# Minibinder substitutions against a C_GCAxxG_C_C family protein

The target is a C_GCAxxG_C_C family protein from Eubacteriales.

Target sequence: MSEKAQRAKALFLEGYNCAQAVAGAFAPEMGLSVDAAARLASGFGGGMGRMREVCGAVSGMTLAASALRGYNDPKAGPEKTDTYAMIQELAGRFRAENGSIICRELLGLARPEGTPQAEARTPEYYKKRPCPELVALAAQILEEWLAEHPARL

Starting binder: NELEELLAANRAYKARLVRRLRRAARRLARVQERRERGEGGGGAAALERRIDHLFEYIMELRREIRQATREERELERRLRQ

Structure prediction before any mutation:
């Protein structure tokens, strides 16, 4: 298990949500404190606030990838396409191993949960969740992608 | 050539595992919804046992898919050489 995968899993086990765990693992590279990265990522947990849409591990990976290789110019042309291609590749690798990027599908839920109520982090919580492994995988995917695509300049 | 055939076979195997994973996840969703609705009246322990078993099976499928993905990457690397 790669260094970033181990870091993301550790952050999740400390109580960070999936998005915070993945983004937090890359906080040094993003030029952010873990606290700042976690605040930015916080709403993406639970598949966007427990709506069980896009998996928080994928959202956190997207945040980190955007910070490291994204674009910020509203007039960008090819940079926009390049950023979207990067995200499709990262999410595609995740989907290829898990069958989905959607939280409810990954958790085996029939429908989105409507409640914002956070769940307690008990031993029973961790037994029923793939999330530690999902955050580790997302972090590993991004780490490997970055190694394959060194920063320009 | 032989590496291309091995890669195709590995991809087919992985795709089969992913289809099994998707089916297991849908089955888990149905069983969990039945538990939430209180179906069966007297079968709550049996439903919980089924949920635990499906969850363990899904985790096993994920491990197998990760292994197939590593093999896929290795075969792709060898083809580029």
């Amino acid at each position: 298990m790669s260094e970033k995968a181990q870091r993301a899993k550790a952050l999740f086990l400390e109580g960070y949500n999936c998005a915070q765990a993945v983004a937090g693992a890359f906080a040094p590279e993003m030029g952010l404190s873990v606290d700042a990265a976690a605040r930015l990522a916080s709403g993406f947990g639970g598949g966007m606030g427990r709506m069980r849409e896009v998996c928080g591990a994928v959202s956190g990976m997207t945040l980190a990838a955007s910070a490291l290789r994204g674009y910020n110019d509203p007039k960008a042309g090819p940079e926009k396409t390049d950023t979207y291609a990067m995200i499709q590749e990262l999410a595609g690798r995740f989907r290829a191993e898990n069958g989905s990027i959607i939280c409810r599908e990954l958790l085996g839920l029939a429908r989105p949960e409507g409640t914002p109520q956070a769940e307690a982090r008990t031993p029973e919580y961790y037994k029923k969740r793939p999330c530690p492994e999902l955050v580790a995988l997302a972090a590993q995917i991004l780490e490997e992608w970055l190694a394959e695509h060194p920063a320009r300049l | 050539n032989e590496l291309e055939e091995l890669l195709a076979a590995n991809r087919a195997y992985k795709a089969r595992l992913v289809r099994r994973l998707r089916r297991a996840a849908r089955r888990l969703a149905r069983v969990q919804e039945r538990r939430e609705r209180g179906e069966g009246g007297g079968g709550a322990a049996a439903l919980e046992r089924r949920i635990d078993h499906l969850f363990e099976y899904i985790m096993e499928l994920r491990r197998e898919i990760r292994q197939a993905t590593r093999e896929e990457r290795e075969l792709e690397r060898r083809l580029r050489q």

Every structure and binding outcome here is a prediction from a computed model, with nothing measured.

## Positions along the two binder helices

The first variant carried Q32S in helix 1, and its predicted effect was unfavorable for binding. Neither it nor the starting design docked convincingly, so no contacts could explain the difference.

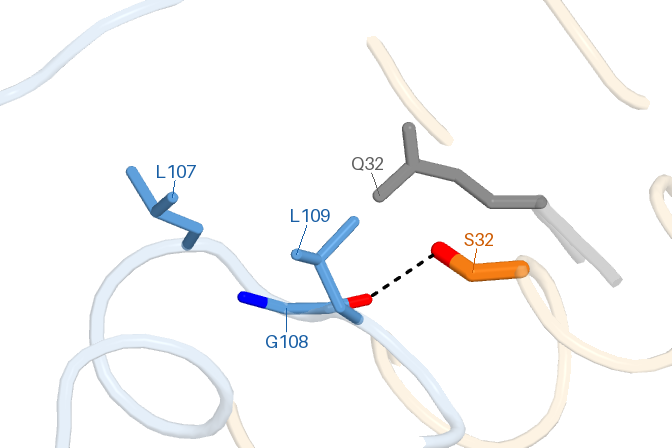
Q32S near target Leu107, Gly108 and Leu109, with the old side chain gray, the new one orange and target residues blue. In every panel, a dashed line is a polar contact in that particular model; some don't hold up in repeat predictions, and the text doesn't count them.

In the R66N variant, predicted recognition of the target was poorer than in the incumbent, still the starting design. A long, positive side chain in helix 2 became short and neutral, but the placement was too uncertain to say why that mattered.

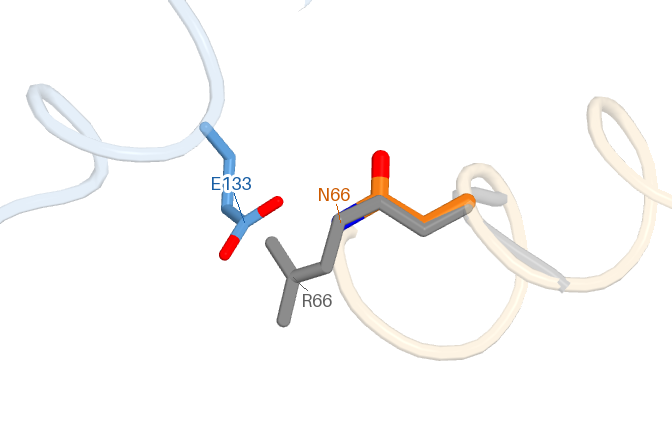
R66N and target Glu133, with the old binder laid onto the new pose.

A25V and Q32A in helix 1, together with R66N, appeared to impair modeled binding. Again there was no reliable pose, and the loss could not be assigned to any one substitution.

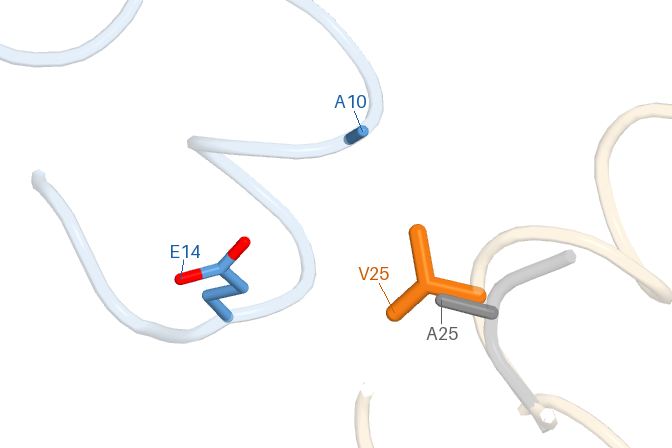
A25V and target Ala10 and Glu14, with the old binder laid onto the new pose.

If L28A was made, the binder was expected to bind worse. This trimmed a hydrophobic side chain in helix 1 to a methyl group, while the docking remained unresolved.

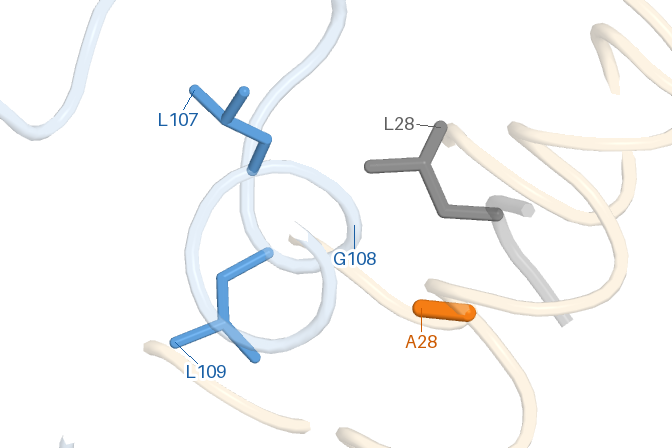
L28A near target Leu107, Gly108 and Leu109.

Relative to the incumbent, R73K seemed to favor complex formation in the model. A credible pose emerged, with binder Lys73 in helix 2 forming a salt bridge to target Glu144. Arginine is positive too, so lysine's shorter reach or smaller charged group may have suited the site, though the earlier model was too uncertain for comparison. This variant became the incumbent.

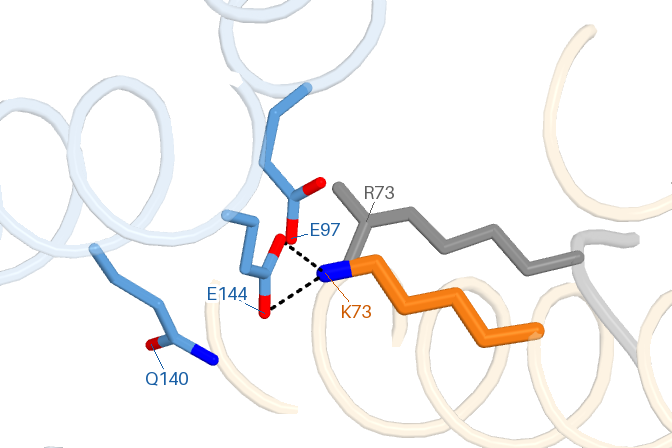
R73K with target Glu97, Gln140 and Glu144.

## Helix 1 and the target loop around Gly108

Next came A29I, which appeared to weaken predicted binding. Binder Ala29 had nestled against target Gly108, Leu109 and Ala110, making a backbone-to-backbone hydrogen bond with Gly108. Isoleucine kept only the Gly108 packing, and the salt bridge from binder Lys14 to target Glu97 disappeared, although helix 2 gained contacts. The branched side chain probably kept the backbones from approaching closely.

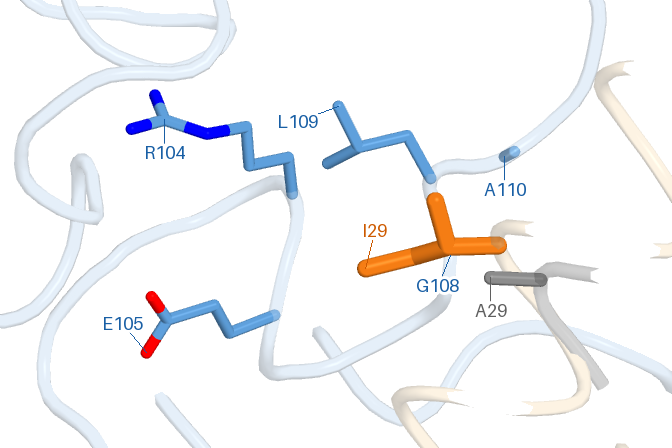
A29I with target Arg104, Glu105, Gly108, Leu109 and Ala110.

For L28H, the computed effect on binding was unfavorable. Binder Leu28 had packed against target Gly108, whereas histidine only grazed Leu107 and Gly108. Helix 2 gained packing, but the binder lost Ala29's hydrogen bond, Lys14's salt bridge and Arg22's contact with target Gly99. Glycine leaves its backbone exposed, and leucine may have covered it better than a polar ring could.

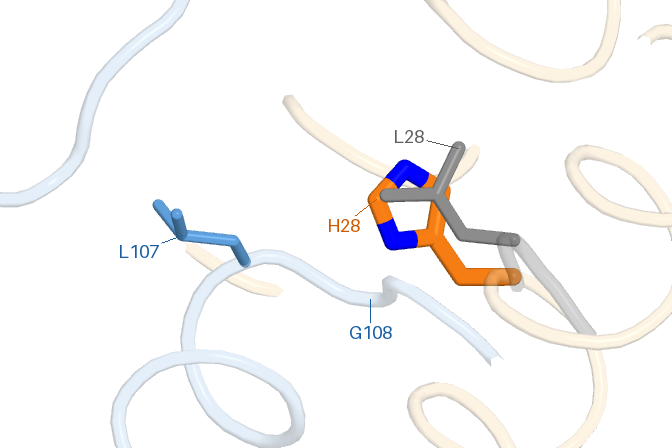
L28H beside target Leu107 and Gly108.

In the A25L variant, predicted recognition was greatly improved over the incumbent. Binder Ala25 had scarcely reached target Glu105 and Gly108, while leucine packed against Leu106 and Gly108. Filling that space with a hydrophobic side chain apparently outweighed the loss of the Asp52 salt bridge and Phe55 packing that the binder had made with target Lys128. The new incumbent carried A25L and R73K.

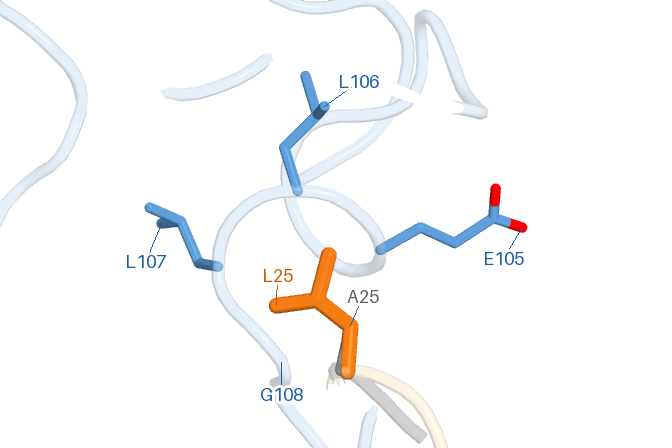
A25L against target Glu105, Leu106, Leu107 and Gly108.

The combination of L25K, E36L and I65L appeared to impair modeled binding severely. In the incumbent, binder Leu25 had rested on target Leu106 and Gly108, Glu36 had brushed target Arg111, and Ile65 in helix 2 had packed against target Glu97. The variant had no dependable pose, and by itself could not show which substitution was responsible.

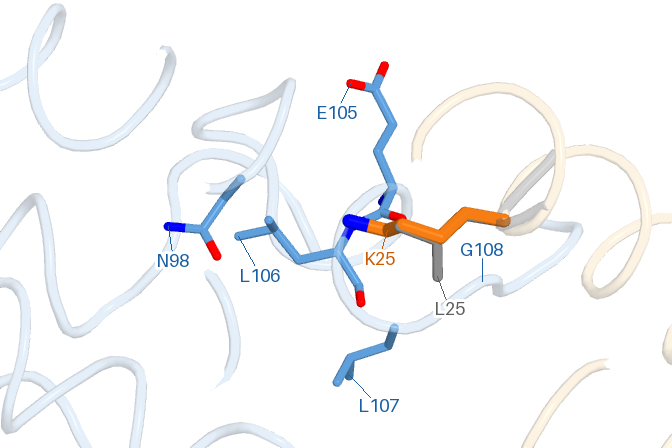
L25K near target Asn98, Glu105, Leu106, Leu107 and Gly108, with the variant laid onto the earlier design's pose.

If L25K was made alone, the binder was expected to bind far worse. The pose again became uncertain, so this substitution was enough to produce such a loss, leaving the effects of E36L and I65L unknown. A charged amine was probably a poor replacement for leucine against target Leu106, since burying a charge means stripping away its water.

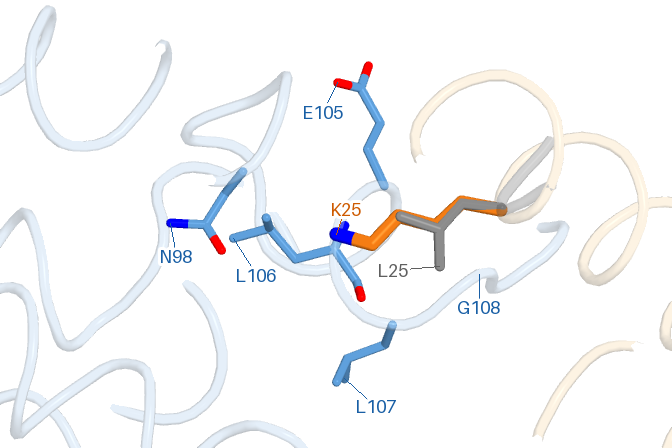
L25K alone near target Asn98, Glu105, Leu106, Leu107 and Gly108, with the variant laid onto the earlier design's pose.

## The target surface from Glu97 to Arg111

Relative to the incumbent, V18M, L21M and E33D together seemed to disfavor complex formation in the model. Locally, little changed. Binder Met18 added target Asn98 to valine's Glu97 contact, Met21 packed on Asn98 as leucine had, and Asp33 kept glutamate's Ala110 packing and Arg111 salt bridge.

Elsewhere, binder Glu48 and Asp52 gained salt bridges to target Lys128, though binder Arg35 also came near that positive charge. The binder lost Leu25's packing on Leu106, Arg22's on Gly99 and Thr69's hydrogen bond to Glu97. Those losses may have decided the result, but no single substitution could be blamed.

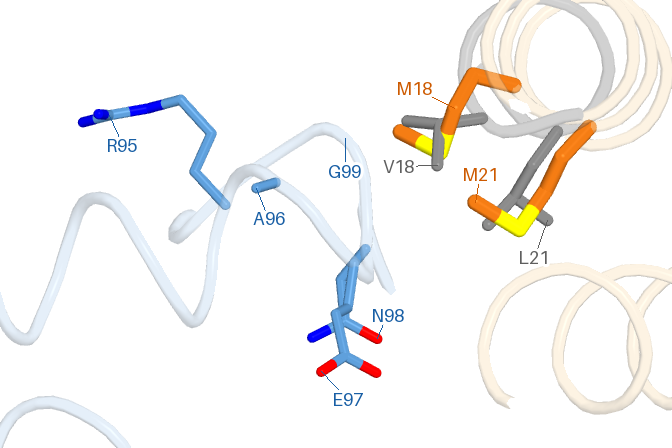
V18M and L21M beside target Arg95, Ala96, Glu97, Asn98 and Gly99.

E33N was modeled next and appeared to leave binding about the same. Neutral asparagine gave up the salt bridge to target Arg111 and only skimmed Ala110. Binder Ala29 lost its packing on target Leu109, while Phe55 regained target Lys128. The salt bridge may have been worth little, or its loss may have been offset. The incumbent stayed.

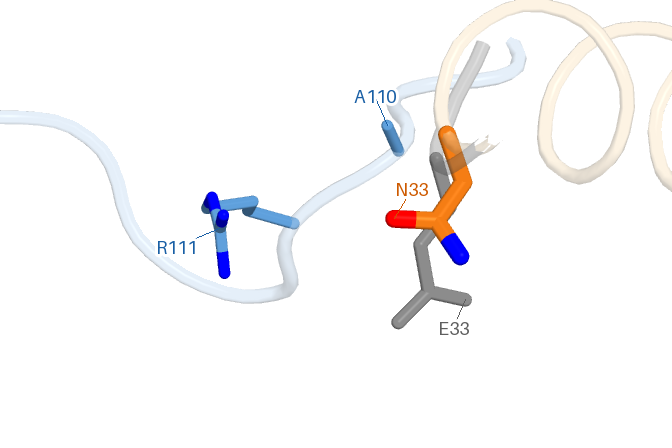
E33N beside target Ala110 and Arg111.

For V18A with E36Q and T69N, the predicted effect was strongly unfavorable. Binder Val18 and Thr69 had both packed against target Glu97, with Thr69 also hydrogen bonding to it, while Glu36 had only lightly touched target Arg111. The variant could not be placed reliably. Disturbing Glu97 from both helices was a plausible cause, but the substitutions were not separated.

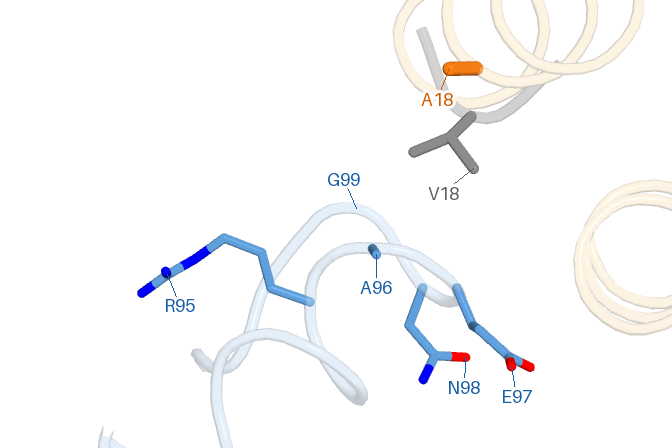
V18A near target Arg95, Ala96, Glu97, Asn98 and Gly99.

In the variant combining R22M, E33D and M59F, predicted recognition was improved over the incumbent. Binder Met22 extended arginine's packing on target Gly99 to Ser100, perhaps because a flexible, uncharged chain lay more easily along that loop. Asp33 kept the Ala110 and Arg111 contacts. In helix 2, Phe59 only grazed target Lys127 and Arg129, where methionine had grazed Lys127.

Binder Phe55 regained packing on target Lys128, while Arg62 lost a hydrogen bond to target Asn98. The credit belonged to the set, and all three substitutions entered the incumbent.

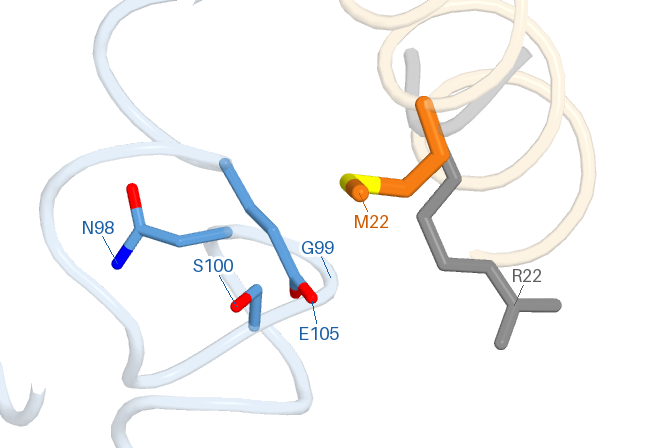
R22M with target Asn98, Gly99, Ser100 and Glu105.

L28Q appeared to impair predicted binding. Like histidine earlier, glutamine made only glancing contact with target Leu107 and Gly108. Binder Gln32 also lost its hydrogen bond to the Gly108 backbone, and Arg66 its packing on target Glu133. With alanine also having fared worse, position 28 seemed to prefer leucine's combination of size and hydrophobicity.

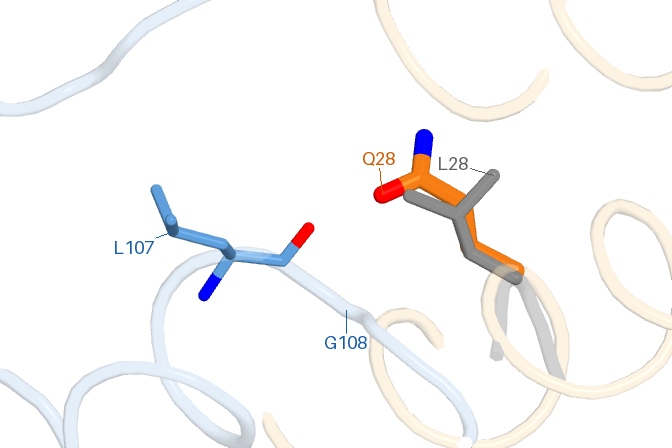
L28Q beside target Leu107 and Gly108.

If V18F was made, the binder was expected to bind far worse. In this incumbent, binder Val18 sat just at the edge of target Ala96, Glu97, Asn98 and Gly99, and with phenylalanine no trustworthy pose remained. Light contact evidently did not guarantee spare room, and the rigid ring may have crowded that stretch.

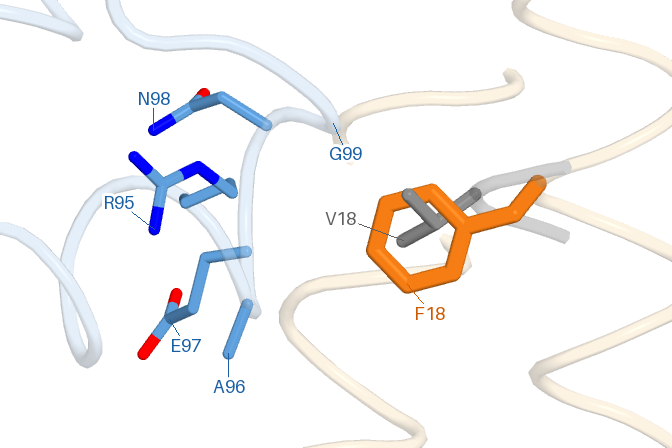
V18F near target Arg95, Ala96, Glu97, Asn98 and Gly99.

## The whole interface

The best design overall carried R22M, A25L, E33D, M59F and R73K. It had a confidently modeled interface and was predicted to bind far better than the start.

Final binder: NELEELLAANRAYKARLVRRLMRALRRLARVQDRRERGEGGGGAAALERRIDHLFEYIFELRREIRQATREEKELERRLRQ

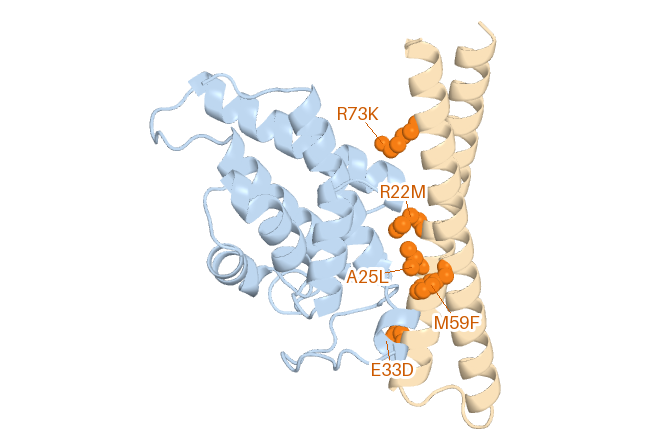
The final complex, with the target pale blue, the binder pale orange and side chains that differ from the start shown as orange spheres.

The predictions favored a close fit between helix 1 and the target stretch from Leu106 to Ala110. That meant hydrophobic leucines at binder positions 25 and 28, a small alanine at 29, and Gln32 hydrogen bonding to the Gly108 backbone. Nearby, modestly sized Val18 was worth keeping, and Leu21 and Met22 covered target Asn98 through Ser100, although neither position was tested alone.

On helix 2, the models favored Lys73 opposite target Glu144. Binder Thr69 hydrogen bonded to target Glu97, which also paired with Lys14 from helix 1. Binder Arg62 bonded to the target Leu106 backbone and packed on Pro130, while Phe55 and Arg66 rested on target Lys128 and Glu133, respectively. An acidic side chain at binder position 33 seemed optional.

The predictions argued against lysine at binder position 25, small or polar replacements at 28, added bulk at 29 and an aromatic ring at 18. Like charges remained close, with binder Arg37 near target Arg111 and binder Glu72 near target Glu97, and whether relieving them would help was untested.